Interviewer: What is the target, and where does the binder sit?

Designer: It is a nitroreductase family protein from Prevotella. A 65-residue minibinder lays its strands across a site made of helix, strands and neighbouring loops. All structures and outcomes here are computed predictions, not measurements.

Interviewer: The target sequence is: MSPTSKNQRSWQFIVVTDAAVLQEMSMAKDAGSAFLADAPMAIVVVGDAEQNSCWIEDGAIAAISMQYQIEDLGLGSCWIQIRGRHQKDGTSSNSVIQRLLHLHQSQDVLCVLAVGHPADVRKPQSEEMLKWEQVKYLK

The starting binder is: GSSSSSRRTRVYVYAYRRGNYLILTIEIITREDGVEVRQRLTLVLEIDSDNRIIRVVSVDQEVLN

The predicted pose of the binder on its target:
Amino acid sequence: MSPTSKNQRSWQFIVVTDAAVLQEMSMAKDAGSAFLADAPMAIVVVGDAEQNSCWIEDGAIAAISMQYQIEDLGLGSCWIQIRGRHQKDGTSSNSVIQRLLHLHQSQDVLCVLAVGHPADVRKPQSEEMLKWEQVKYLK
Amino acid sequence: GSSSSSRRTRVYVYAYRRGNYLILTIEIITREDGVEVRQRLTLVLEIDSDNRIIRVVSVDQEVLN
Repeated sequence: MSPTSKNQRSWQFIVVTDAAVLQEMSMAKDAGSAFLADAPMAIVVVGDAEQNSCWIEDGAIAAISMQYQIEDLGLGSCWIQIRGRHQKDGTSSNSVIQRLLHLHQSQDVLCVLAVGHPADVRKPQSEEMLKWEQVKYLK
Repeated sequence: GSSSSSRRTRVYVYAYRRGNYLILTIEIITREDGVEVRQRLTLVLEIDSDNRIIRVVSVDQEVLN
């Protein structure tokens, strides 16, 4: 029932409900994760590049698909980017969560999905609204 | 070099409510170079009348080759 998270390292979803662990995860990056401390749960999306060279793309498809269904159920979710993010002192957010969750060194964290009531799991403020001037047309 | 990799990923996510419970199933099917790996996560949540999560009732993850 509780399989080791390491037996099949291609994809792993780690469900976190422990308040102390959620609080630790909320401090894994310099911004955009603090509300995890108040979320009732999170889903950590983990991949292993040695097992799946497309782990980022596959992880992203799985994560967004989960978000759509969570919203369809009347719940809310928030994508907290981990890959490529750092704490203020430059420490990799990935390494923080790897250590916190005792992940194998070949496993990397794409994102954490905070899941809960929409009012409680607020999406980060709109990233500086995507500007239309960033859209280019080839003539 | 020549391209030799052949890879396809399909993701199916199913969700429904039954009483005070929400069931979410995520199935990822990856076929690469003739090898198929199927992963399934099933999550059961208990919610209150205000649609707040009371607890995670079960988490089941299955991997099939």

What does A15V/R52K/I53R do?

Designer: Binder Ala15 touches target Gln69 and Leu73, Arg52 meets target His117 and Asp120, and Ile53 nestles among target Pro40, Met41, Leu75 and Val115. The trio is predicted to be very harmful, leaving no reliable pose. Burying a charge in that greasy patch is a plausible cause, though no mutation is isolated.

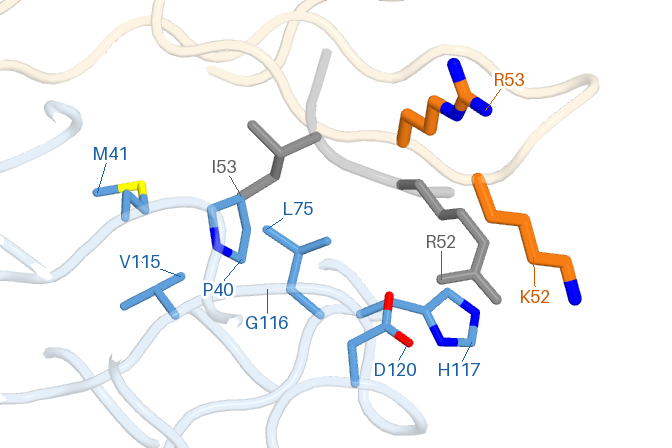
I53R and R52K overlaid on the parent's pose near target Met41, Leu75 and Asp120, with old side chains gray, new ones orange and target residues blue. In every panel, a dashed line is a polar contact in that particular model; the text goes by what most predictions agree on, which may be fewer bonds.

Interviewer: And A15G alone?

Designer: Removing the methyl that meets target Gln69 and Leu73 is predicted to improve binding, so this becomes the parent, the design that further rounds build on. Glycine only grazes them; its flexibility may help the backbone settle.

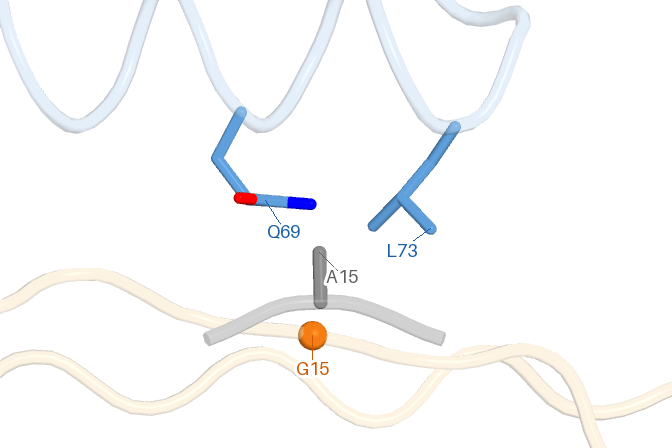
A15G beside target Gln69 and Leu73.

Interviewer: What about L41F?

Designer: Binder Leu41 rests on target Phe13. The calculation disfavors the mutation. The ring also reaches target Val15, but the pose shifts and binder Thr9 loses target Asp58, suggesting this parent accommodates the bulk poorly.

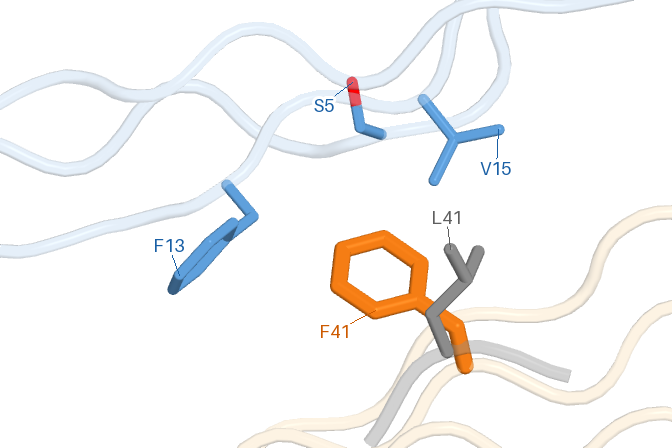
L41F near target Phe13 and Val15, with the old binder overlaid on the new pose.

Interviewer: R38I/R52Y?

Designer: Binder Arg38 has no lasting contact, while Arg52 forms a salt bridge with target Asp120. The pair is predicted to be harmless, and the parent stays. Tyrosine loses the bridge but keeps target His117, so the charge seems dispensable.

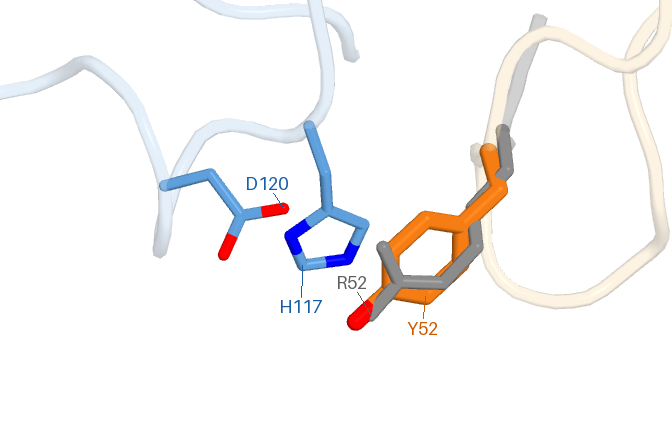
R52Y beside target His117 and Asp120.

Interviewer: And L22I/R52Y/Q61M?

Designer: Besides Arg52, this replaces binder Leu22, against target Leu73 and Leu75, and Gln61, which skims target Gln12 and Phe13. Predicted binding is about unchanged. Isoleucine keeps both leucine contacts, apparently an even trade, and methionine finds no stable partner.

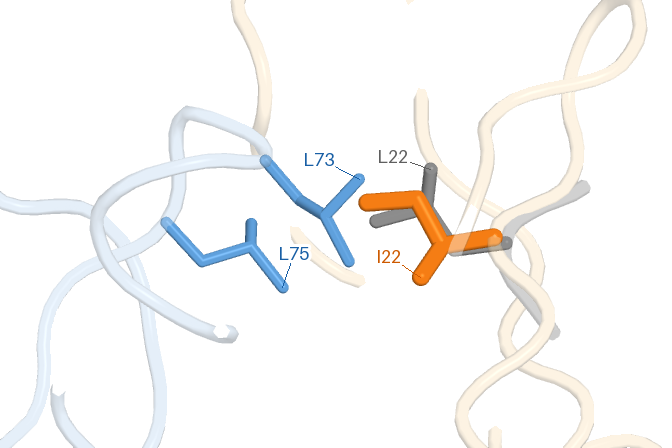
L22I against target Leu73 and Leu75.

Interviewer: How does R7Q/L41R/N51H fare?

Designer: Binder Arg7 bonds to target Asn52 and Asp58, Leu41 meets target Phe13, and Asn51 brushes target Gly74. This variant is predicted to bind far more weakly. Histidine contacts Gly74, but glutamine loses Arg7's partners, and the new arginine, despite bonding to Phe13's backbone, brings charge to a nonpolar surface. Either could be costly.

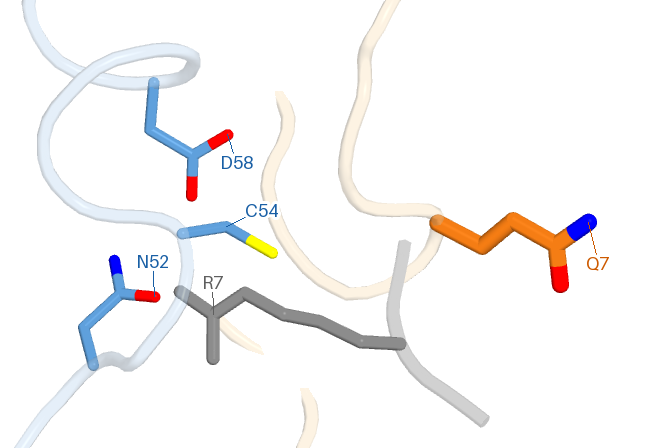
R7Q near target Asn52, Cys54 and Asp58.

Interviewer: S4D?

Designer: Binder Ser4 has no regular partner on the target. The mutation is predicted to be neutral, probably because aspartate finds none either.

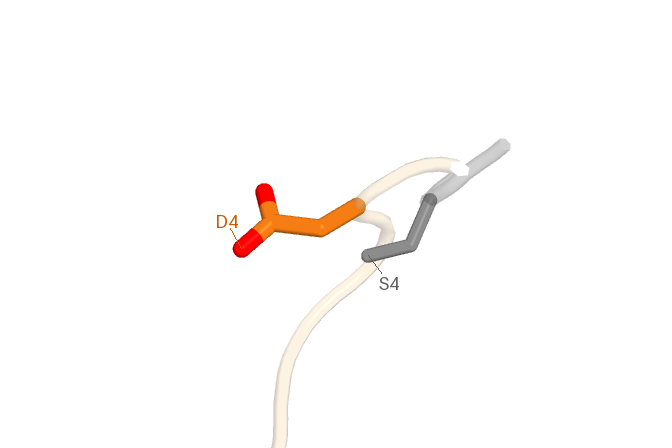
S4D, with no target residue close enough to draw.

Interviewer: What happens with V13K/V59M?

Designer: Binder Val13 lies on target Ser65, Met66 and Gln69, and Val59 on target Val15. The calculation favors the pair, making it the parent. Lysine keeps Ser65 and Gln69, methionine adds target Phe13, and binder Tyr14's backbone bonds to Gln69. Either longer side chain might improve the fit.

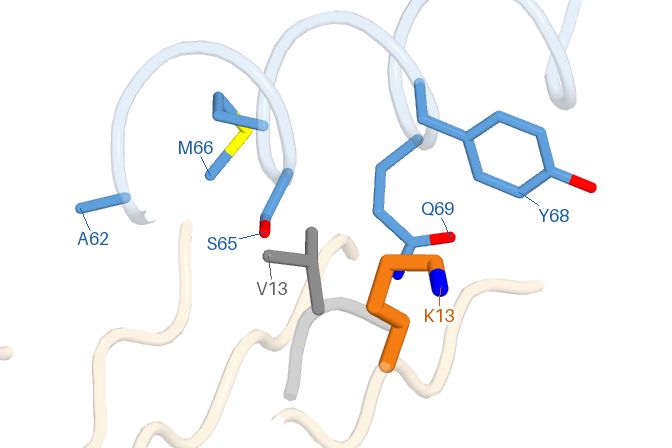
V13K near target Ser65, Met66 and Gln69.

Interviewer: And I23T/Q39E/L41F?

Designer: Binder Ile23 grazes target Leu73, Gln39 bonds to the backbone of target Ser10 and Trp11, and Leu41 now touches Trp11 and Phe13. The set is predicted to be helpful and is carried forward. Glutamate bonds to Ser10's backbone and side chain, while phenylalanine spans target Trp11, Phe13, Val15 and Met66. L41F alone is disfavored in the earlier parent, so its value seems to depend on its neighbours.

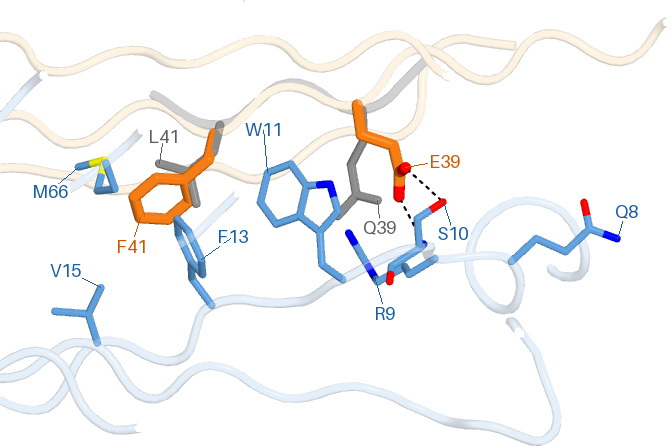
Q39E and L41F among target Ser10, Trp11, Phe13, Val15 and Met66.

Interviewer: F41Y/L43I/D50I?

Designer: Binder Phe41 fills that patch, Leu43 touches target Met66, and Asp50 skims target His117. Together the mutations are predicted to impair binding severely. Tyrosine keeps only target Phe13, bonding to its backbone, and binder Ile43 hardly reaches Met66. Lost nonpolar packing is a likely reason.

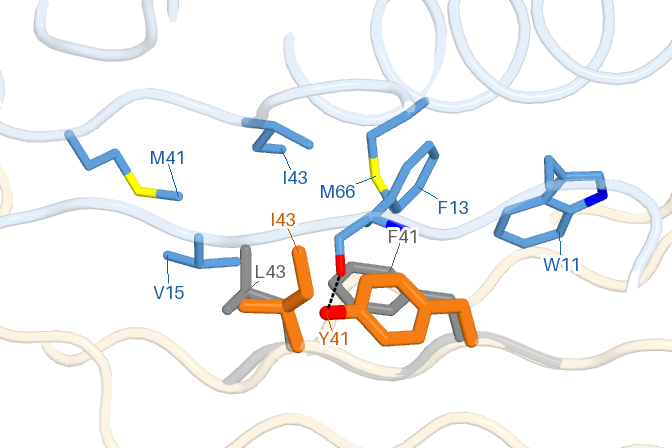
F41Y and L43I near target Trp11, Phe13 and Met66.

Interviewer: What about L24M/R52P?

Designer: Binder Leu24 sits against target Met66, Gln69, Ile70 and Leu73, and Arg52 against target His117 and Asp120. The calculation strongly disfavors this pair. Methionine keeps its partners, but proline largely lets go, and binder Ile53 loses target Pro40 and Met41. Proline may distort the loop.

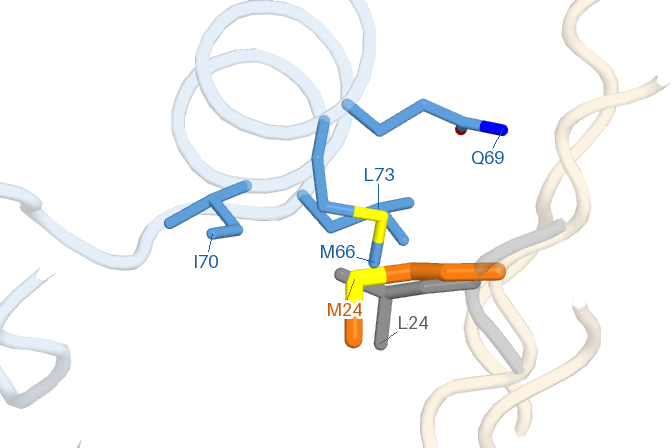
L24M against target Met66, Gln69, Ile70 and Leu73.

Interviewer: T23M/I53M?

Designer: Binder Thr23 brushes target Leu73, while Ile53 occupies the patch around target Met41. Much weaker binding is predicted, with no dependable pose. That patch may need isoleucine's branched shape, though T23M could contribute.

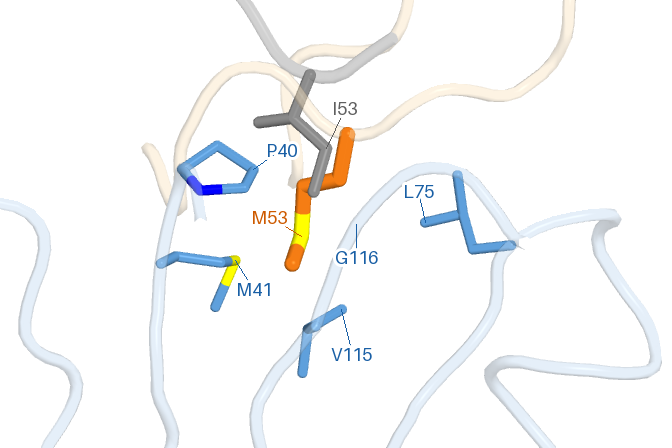
I53M overlaid on the parent's pose near target Pro40, Met41, Leu75 and Val115.

Interviewer: And L24V/L43Y/Q61Y?

Designer: Binder Leu24 and Leu43 share target Met66, and Gln61 now bonds to the backbone of target Trp11 and Phe13. The combination is predicted to be very harmful. No trustworthy pose emerges, so I can only suspect that shrinking one side chain and enlarging two spoils the fit.

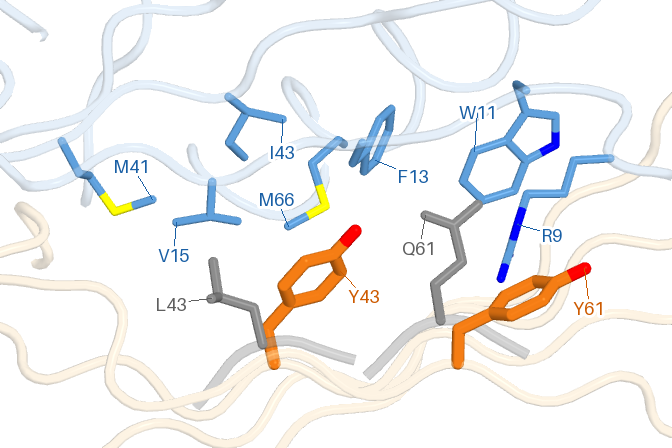
Q61Y and L43Y overlaid on the parent's pose near target Trp11, Phe13 and Met66.

Interviewer: How about K13V/L24F?

Designer: Binder Lys13 lies along target Tyr68 and Gln69, with Leu24 on the same helix. This is predicted to impair binding greatly. Phenylalanine loses target Ile70 and Leu73, and backbone bonds from binder Tyr14 and Gly15 to Gln69 vanish. Valine serves in earlier parents, so the ring is the likelier cause.

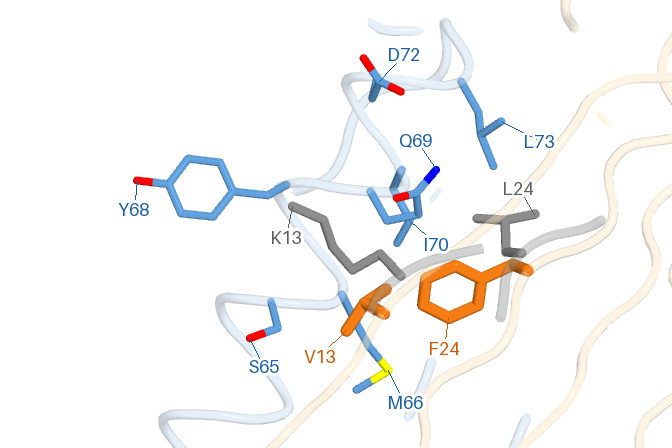
L24F and K13V near target Tyr68, Gln69, Ile70 and Leu73.

Interviewer: R7Y/L45V/R52H?

Designer: Binder Arg7 and Arg52 pair with target Asp58 and Asp120, and Leu45 touches target Met41. The variant is predicted to bind more weakly. Both salt bridges go, and valine scarcely reaches Met41. Earlier rounds tolerate losing Arg52's bridge, which points toward the other mutations.

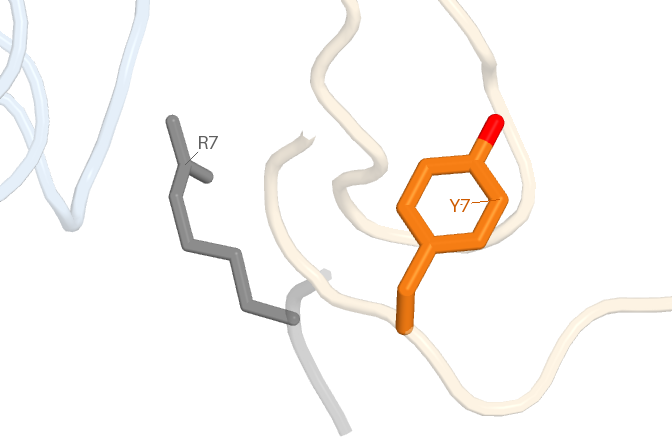
R7Y, with the old binder overlaid on the new pose and no target residue close enough to draw.

Interviewer: What does T25I do?

Designer: Binder Thr25 bonds through its backbone to target Gln69. The mutation is predicted to be harmful. That bond disappears, as does binder Gly15's, perhaps because the bulkier side chain changes how the strand lies.

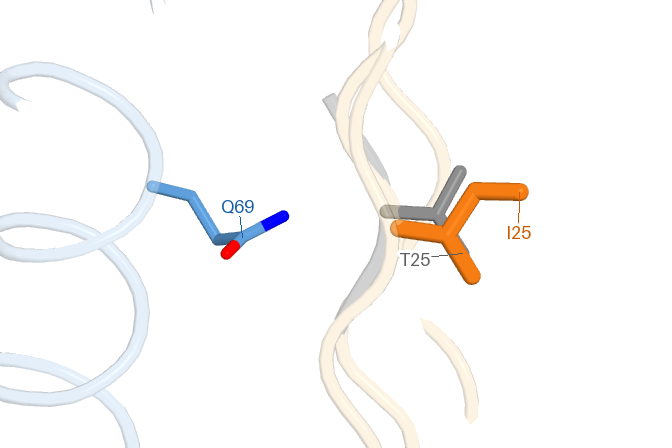
T25I beside target Gln69.

Interviewer: V11D/R52L/V63E?

Designer: Binder Val11 skims target Ile61 and Ser65, Arg52 pairs with target Asp120, and Val63 touches target Arg9. The set is heavily disfavored by the calculation, with no credible pose to explain why. Aspartate may be unwelcome near the target's nonpolar Ile61 and acidic Asp58.

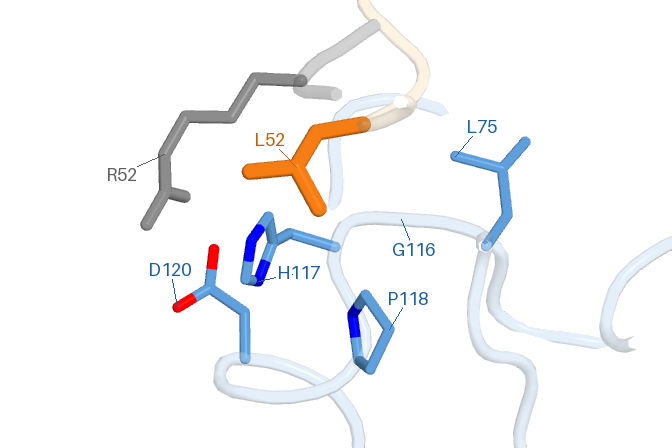
R52L overlaid on the parent's pose near target His117 and Asp120.

Interviewer: And E39Q?

Designer: Binder Glu39 bonds to target Ser10 and leans on Trp11. Reverting it is predicted to be harmless, with no gain. Glutamine bonds to the backbone of both, so hydrogen bonding probably matters more than charge.

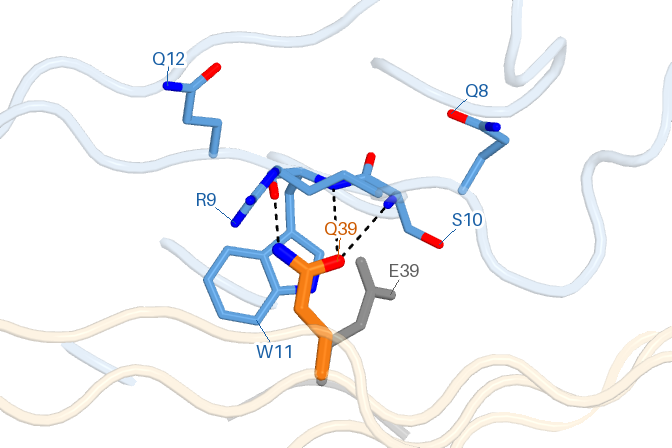
E39Q near target Arg9, Ser10 and Trp11.

Interviewer: Y16Q/D50Q?

Designer: Binder Tyr16 and Asp50 only graze target Leu73 and His117, respectively. Predicted binding hardly moves, presumably because both glutamines stay just as peripheral.

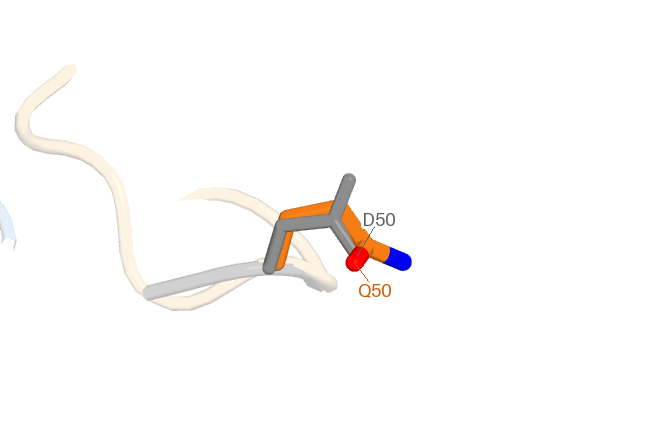
D50Q, with no target residue close enough to draw.

Interviewer: Which design comes out best?

Designer: The one carrying V13K/A15G/I23T/Q39E/L41F/V59M. It is predicted to bind far more tightly than the start, with a confidently modelled interface.

Its sequence is: GSSSSSRRTRVYKYGYRRGNYLTLTIEIITREDGVEVRERFTLVLEIDSDNRIIRVVSMDQEVLN

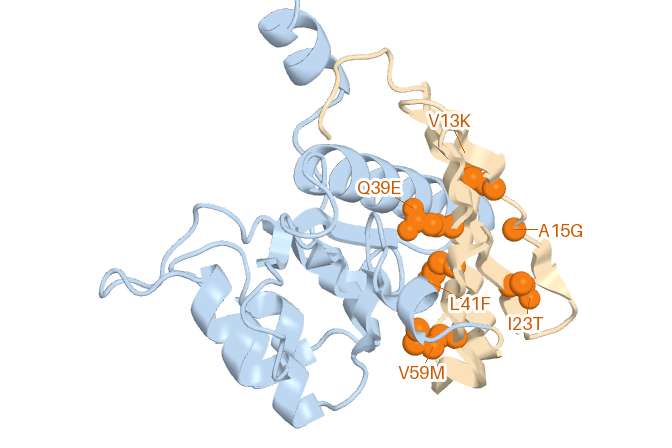
The final complex, with the target pale blue, the binder pale orange and side chains that differ from the start as orange spheres.

Interviewer: So what does this target want from a binder?

Designer: The predictions favor a closely fitted nonpolar face: binder Leu22, Leu24, Ile26 and Ile28 along the target helix, Ile53 in the patch around target Met41, and Met59 on target Val15. Given suitable neighbours, binder Phe41 fits between target Trp11, Phe13 and Met66.

Around that face, they favor binder Gly15 and Thr25, whose backbones bond to target Gln69, with Lys13 alongside. Glutamate or glutamine at binder position 39 suits target Ser10, and Arg7 probably helps opposite target Asp58. Binder positions 4, 16 and 38 look tolerant, and 52 accepts tyrosine.

They disfavor isoleucine at binder position 25. They also argue against charged or polar groups at 11, 41 and 53, resizing Leu24, reshaping Ile53 and proline at 52, though those warnings come from combined mutations.